Designing a minibinder for a nuclear transport factor 2 family protein

The surface the binder covers on this nuclear transport factor 2 family protein from Pseudonocardiaceae combines a largely nonpolar stretch of C-terminal helix with neighboring loops and strands that carry exposed arginines. The binder is a helical protein of 90 residues. None of the binders here has been made or assayed, so all structures and outcomes are computed.

Target sequence: MTATPREVAHRLVEGISEQRWAELPDLYAEDTVVEQPFNPRPAVLRGRGDLAAHFAAAADRPLRVKAKNVVVHETTDPEVVVMEYDYDVDAQGRTGTVGNVLVLRVRDGRIVSSRDYHDHGAIAAIVAG

Starting binder sequence: SSRRERQRRYRRIGRQLIKLLIDLRAQGKTVNEIFSAGIEFMESQPKDVHPVLGAVAYGFIMFFGSDLSNAEIAAELEEINDEAVEAADQ

Predicted starting complex, target first:
Amino acid sequence: MTATPREVAHRLVEGISEQRWAELPDLYAEDTVVEQPFNPRPAVLRGRGDLAAHFAAAADRPLRVKAKNVVVHETTDPEVVVMEYDYDVDAQGRTGTVGNVLVLRVRDGRIVSSRDYHDHGAIAAIVAG
Amino acid sequence: SSRRERQRRYRRIGRQLIKLLIDLRAQGKTVNEIFSAGIEFMESQPKDVHPVLGAVAYGFIMFFGSDLSNAEIAAELEEINDEAVEAADQ
């Protein structure tokens, strides 16, 4: 059975929280497009290969994140869900909680596009202590 | 004015952190070793400059492992430093 957009959204944040970085690219379509609209240094990730590199880099970062308070909103477009969640951030003992919103388009059980709204300034403030 | 003097100090200290992080990357240190050195540097500084240093350190983490050169990363961190200095005195 093909995973629904809601199921894919949950698998994404569960995999991140459990640090299953090598498995996460498989949630994405081969030609996926992922953006971070609030990133002051914006970059677009194109294709599963870019996602694999992205998640491999996350595995090595001195930041750990765990998702909590996950809420998935279905929309009138059956392919599109909006996911709200918090990250508990731990940057080598500097801790705090930041909010996130992702807008995911899922087709045939894979993420074909994503707009990832992270609070980069709040994370920088946690690092600052 | 004391604001301009404070901004010059913040910018200078931020640049010191940038140089530390980039020099260690050039030496092939791991991102964890570099981040730990950055935290130690931040802890040695007055707290009023910590928001600037946190922005620089976080920016470095996000560029680490990229295909950018050390010079390109340093340039990006200089822009982050300048923005954070302006924001810190608001």
């Amino acid at each position: 059975m093909t995973a629904t957009p809601r199921e894919v959204a949950h698998r994404l944040v569960e995999g991140i929280s459990e640090q299953r970085w090598a498995e996460l690219p498989d949630l994405y379509a081969e030609d996926t497009v992922v953006e971070q609209p609030f990133n002051p240094r914006p970059a677009v990730l194109r294709g599963r290969g870019d996602l694999a590199a992205h998640f491999a880099a996350a595995a090595d970062r001195p930041l750990r994140v765990k998702a909590k308070n996950v809420v998935v909103h279905e929309t009138t477009d059956p392919e599109v869900v909006v996911m709200e969640y918090d990250y508990d951030v731990d940057a080598q003992g500097r801790t705090g909680t930041v909010g996130n919103v992702l807008v995911l388009r899922v087709r045939d059980g894979r993420i074909v596009s994503s707009r990832d709204y992270h609070d980069h300034g709040a994370i920088a403030a946690i690092v600052a202590g | 004015s004391s604001r301009r003097e404070r901004q010059r100090r913040y910018r200078r200290i931020g640049r010191q952190l940038i140089k530390l992080l980039i020099d260690l990357r050039a030496q092939g240190k791991t991102v964890n070793e570099i981040f730990s050195a950055g935290i130690e540097f931040m802890e040695s500084q007055p707290k009023d400059v910590h928001p600037v240093l946190g922005a620089v350190a976080y920016g470095f983490i996000m560029f680490f492992g990229s295909d950018l050169s050390n010079a390109e990363i340093a340039a990006e961190l200089e822009e982050i430093n300048d923005e954070a200095v302006e924001a810190a005195d608001q």

At the start, the binder's second helix rests F35 against target P62, A91, Q92 and V127, and pairs E43 with target R94. Its third helix sets Y58 among target L63, H120, I123 and A124, with a hydrogen bond to H120. From the fourth helix, E76, E79 and E83 form salt bridges with target R41.

The first design combines Y58→W with E76→F, and the modelled interaction gets much weaker. No reliable bound structure emerges. Tryptophan is bulkier than tyrosine and lacks its hydroxyl, while phenylalanine cannot keep the salt bridge to target R41. Either replacement could be responsible.

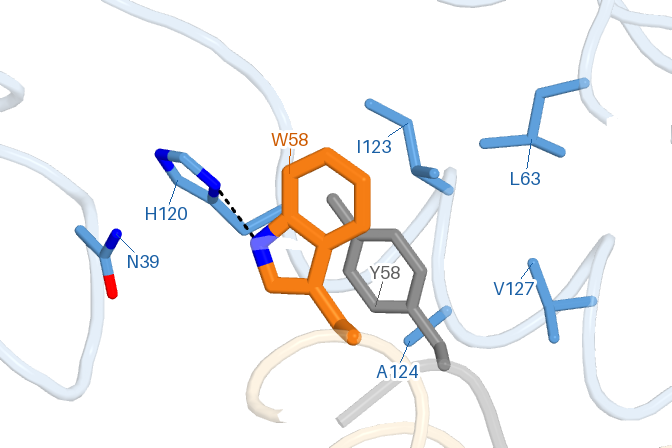
Y58→W near target L63, H120, I123 and A124, with the old side chain in gray, the new one in orange and target residues in blue. Each close-up shows one of several predicted models, with close polar atoms joined by dashes; the discussion ignores those that don't recur across predictions.

Y58→E, made alone on the starting design, is predicted to destabilize the complex severely. The binder's placement again becomes uncertain. A charged carboxylate is probably a poor substitute for a ring lying against target L63, I123 and A124.

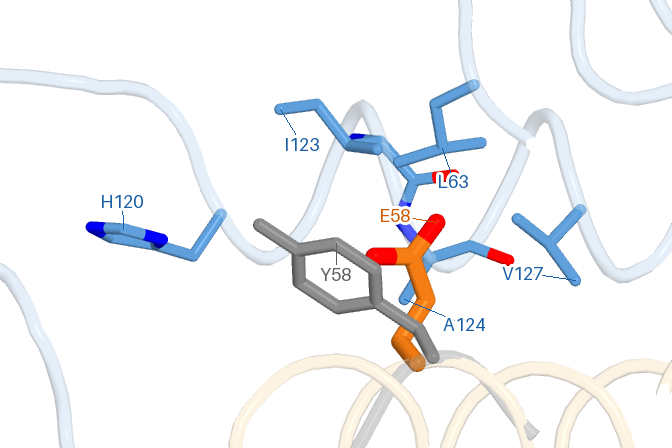
Y58→E laid onto the earlier pose, with target L63, H120, I123 and A124.

With S36→D and E83→A, predicted affinity decreases sharply. Binder S36 donates or accepts a hydrogen bond at target Q92, whereas aspartate only grazes that residue, and alanine at 83 gives up the salt bridge to target R41. This design cannot tell the two losses apart.

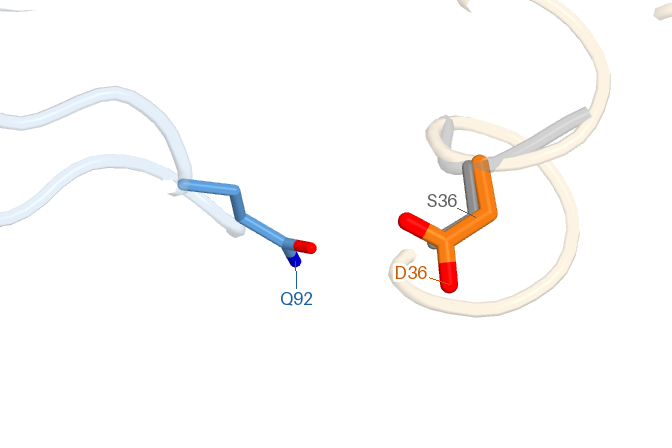
S36→D beside target Q92.

The design carrying P51→A, A55→P and Y58→K underperforms badly in silico. Binder P51 and A55 originally just brush target A128 and A124, respectively, and the variant has no trustworthy pose. Proline may disrupt the third helix, and lysine brings charge to the tyrosine's mostly nonpolar site.

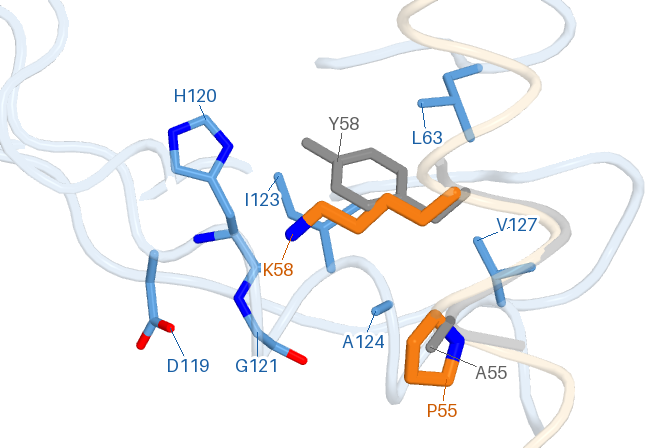
Y58→K and A55→P laid onto the earlier pose, near target L63, H120, I123 and A124.

Together, I39→L, M42→Q and M62→E are predicted to strengthen binding. Leucine keeps the isoleucine's contact with target R94. Glutamine stays against target A128, as methionine does, and adds a hydrogen bond to R94. Glutamate trades the methionine's contact with target R61 for light touches on target N39 and H120. The binder's S36 hydrogen bond and E79 salt bridge disappear. The glutamine's new bond may help, but the gain belongs to the set, and all three replacements carry forward in the best design so far.

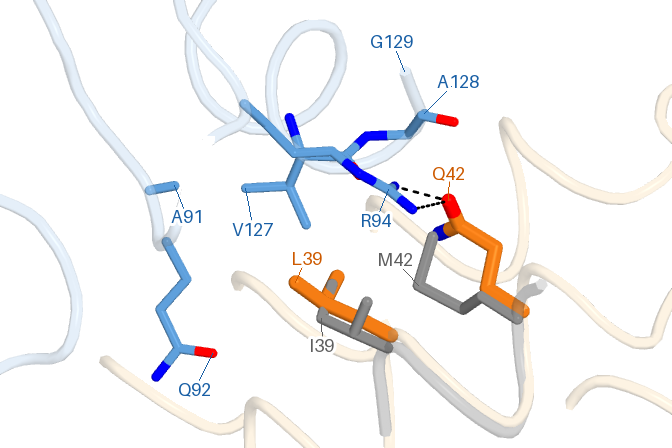
M42→Q and I39→L with target R94, V127 and A128.

Adding N32→E, Y58→P and I80→V is predicted to weaken binding greatly. In the best design so far, binder N32 hydrogen bonds to target Q92 and the backbone of D60, and binder I80 leans on target R41. The variant cannot be placed with confidence. Glutamate lacks the asparagine's side-chain donor, and proline both removes the ring at 58 and probably strains the helix.

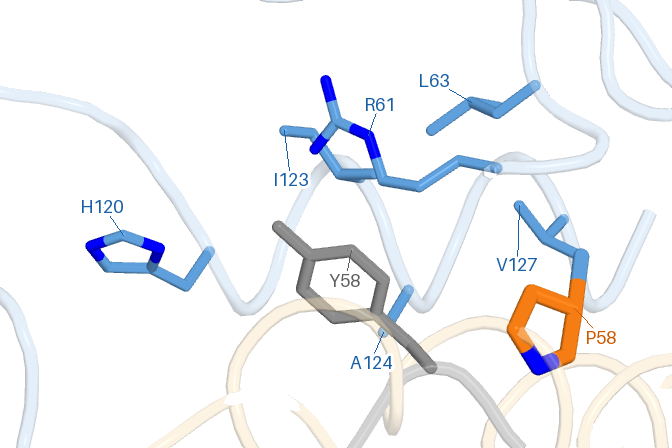
Y58→P among target L63, H120, I123 and A124.

The pair E43→D and F63→L outperforms the best design so far in silico. The shorter aspartate retains the salt bridge to target R94, while leucine has much less contact with target R41 than phenylalanine does. Binder Q42 shifts its hydrogen bonding from R94 to the backbone of target V127 and A128. That shift may suit the end of the target helix, where backbone groups lack partners, although neither replacement can be credited alone. Both are kept.

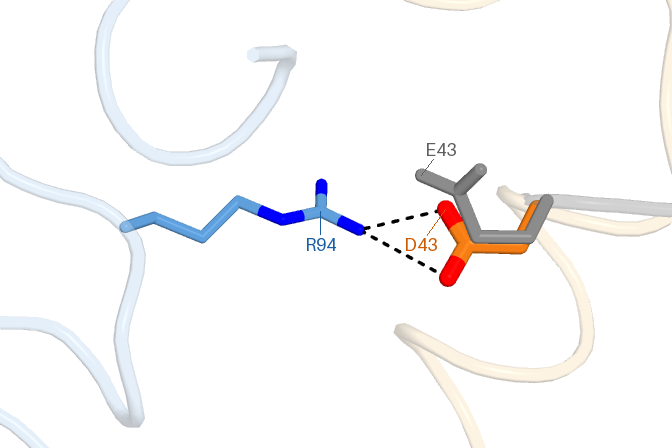
E43→D next to target R94.

Y58→S by itself makes the modelled interaction far weaker. Serine reaches only target A124, losing the contacts with L63, H120 and I123 along with the hydrogen bond. A hydroxyl alone appears insufficient without the ring that fills the site and positions it.

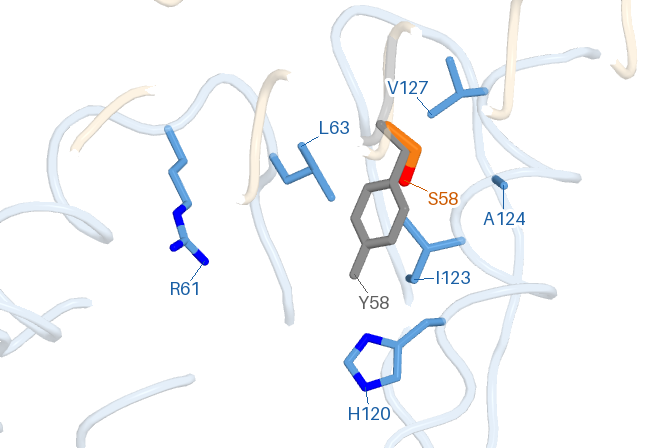
Y58→S with target L63, H120, I123 and A124.

Predicted affinity decreases steeply with N32→Y, F35→W and I61→K. All three original residues touch target P62, and no dependable pose remains once they change. Larger rings may crowd this patch, and lysine would place a positive charge near target R61, but their effects are not separated here.

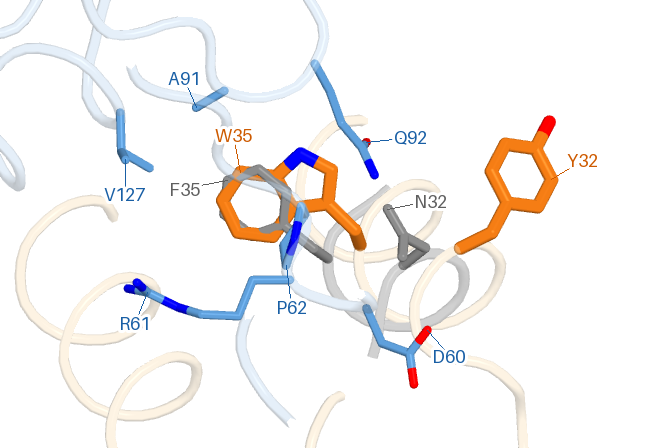
F35→W and N32→Y laid onto the earlier pose, around target D60, P62, A91, Q92 and V127.

I61→A leaves predicted affinity about the same. Isoleucine spans target R61, P62 and L63, while alanine reaches only P62. Binder V31 and N32 also lose some contacts, and binder E62 settles against target R61, possibly compensating. Bulk at 61 seems dispensable, but without a gain the isoleucine stays.

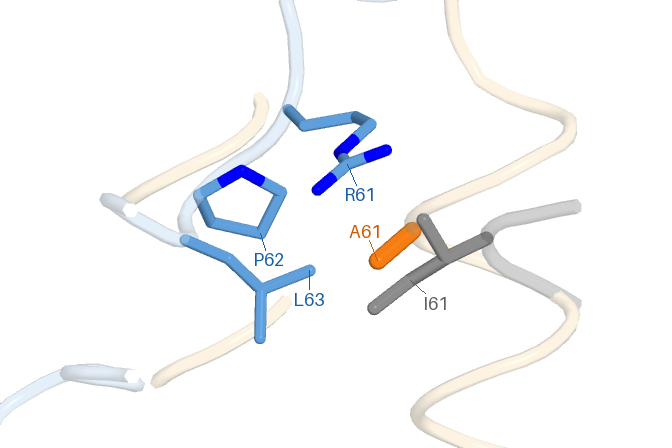
I61→A beside target R61, P62 and L63.

The combination H50→F, E62→K and E76→Q is predicted to destabilize the complex markedly. Its bound arrangement is unresolved. Beforehand, binder H50 and E76 only skim target A128 and R41, respectively, whereas binder E62 by now forms a salt bridge with target R61. Reversing that charge is a plausible, though unisolated, cause.

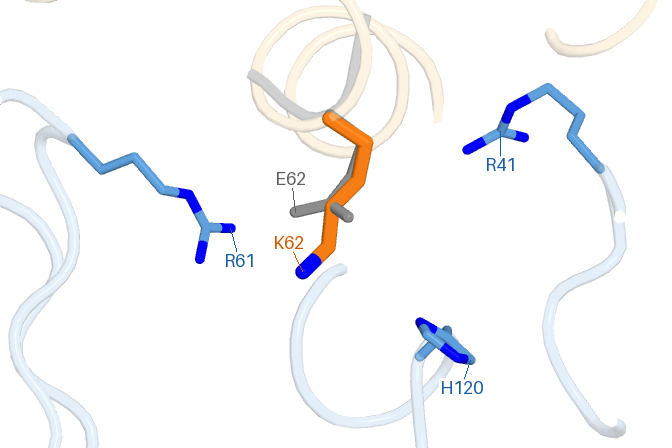
E62→K laid onto the earlier pose, near target R41, R61 and H120.

Tried alone, I80→V performs about as well in silico as the best design so far. Valine still lies against target R41, so the missing carbon seems unimportant, and the earlier loss involving this replacement more likely comes from N32→E or Y58→P. I80 is retained.

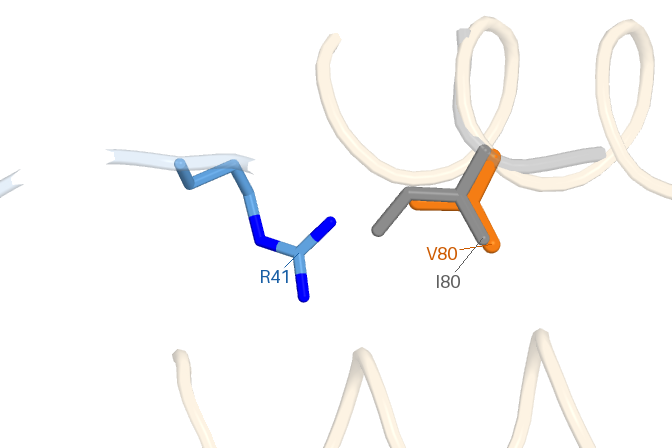
I80→V against target R41.

With F35→W and E62→L, the modelled interaction gets much weaker. Tryptophan meets the same target residues as phenylalanine, but binder N32 loses its contact with target P62 and its backbone-mediated bonds to D60 and Q92. Leucine gives up the salt bridge and only brushes target N39, R61 and H120. Binder Q42 regains its bond to target R94. Crowding by the larger ring, the lost charge pair, or both could explain the result.

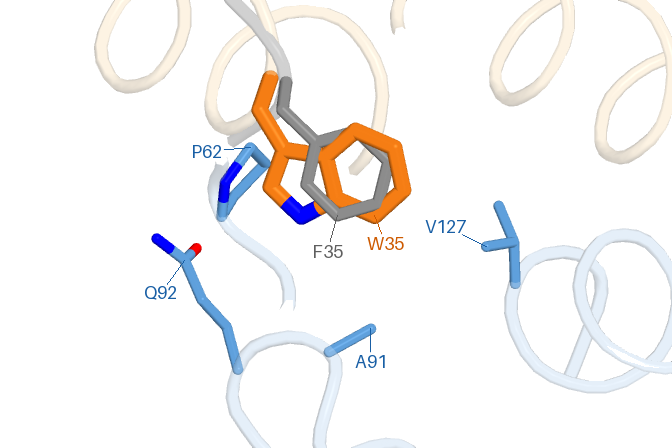
F35→W among target P62, A91, Q92 and V127.

The single replacement G59→W is predicted to stabilize the complex. Glycine hardly reaches target R41, whereas tryptophan lies against target N39, P40 and H120. Binder E76, E79 and E83 now all form salt bridges with R41, though binder V31 loses contact with target D60. The ring probably fills vacant space between the target's loop and helix. This becomes the best design so far.

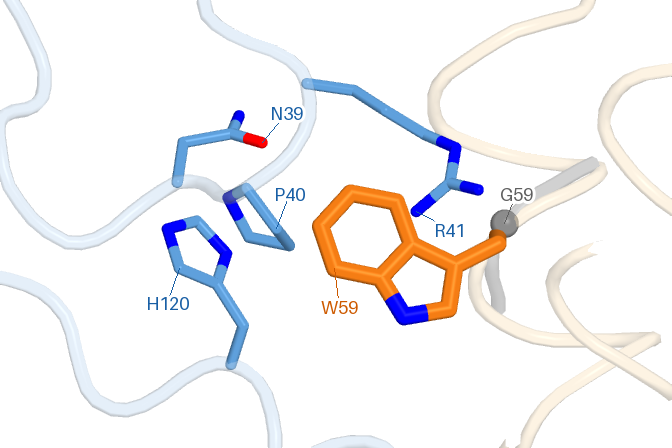
G59→W with target N39, P40, R41 and H120.

E83→A on its own has little effect on predicted binding. Its salt bridge to target R41 goes, as do the contacts of binder E79 and I80 with that arginine, while binder L68 gains one. R41 seems able to change partners. This points toward S36→D as the cause of that earlier pair's loss, although the surrounding sequence now differs. E83 stays.

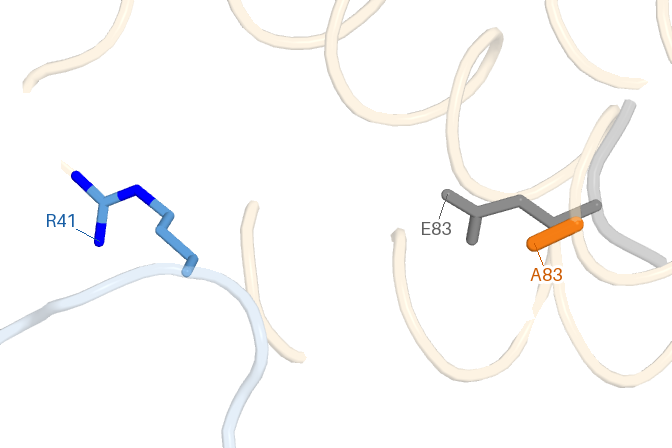
E83→A near target R41.

S36→L with A55→W is predicted to weaken binding. Both make more contact than the small residues they replace, leucine with target Q92 and tryptophan with target G121 and A124. However, binder N32 loses its backbone-mediated bonds to target D60 and Q92, suggesting that the added bulk displaces useful polar contacts. Neither replacement is kept.

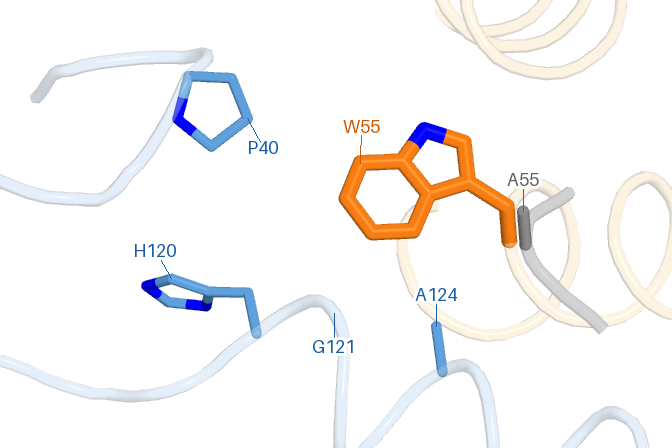
A55→W beside target P40, H120, G121 and A124.

The best design overall carries I39→L, M42→Q, E43→D, G59→W, M62→E and F63→L. It far outperforms the starting design in silico, and its interface is predicted with confidence.

Final binder sequence: SSRRERQRRYRRIGRQLIKLLIDLRAQGKTVNEIFSAGLEFQDSQPKDVHPVLGAVAYWFIELFGSDLSNAEIAAELEEINDEAVEAADQ

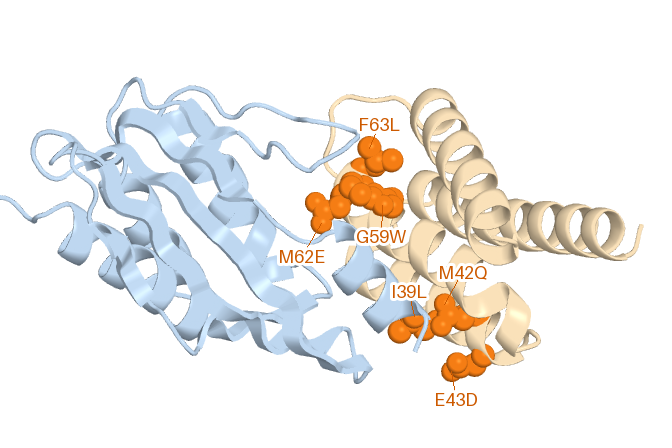
The final complex, with the target in pale blue, the binder in pale orange and side chains that differ from the start as orange spheres.

For this target, the predictions favor tyrosine at binder position 58, against target L63, H120, I123 and A124, and tryptophan at 59, against target N39, P40 and H120. Every design replacing Y58 fares far worse, with glutamate and serine each tested alone. On grouped evidence, they also favor keeping F35 and N32 around target P62 and Q92, a glutamine at 42 to bond with the end of the target helix, and acidic residues at 43 and 62 facing target R94 and R61. Binder positions 61, 80 and 83 each tolerate a smaller side chain. The predictions argue against small or charged residues at 58 and, less directly, against proline at 55 or 58, loss of the acid at 62, aspartate at 36, and extra bulk at 35, 36 or 55, which coincides with a loss of N32's hydrogen bonds.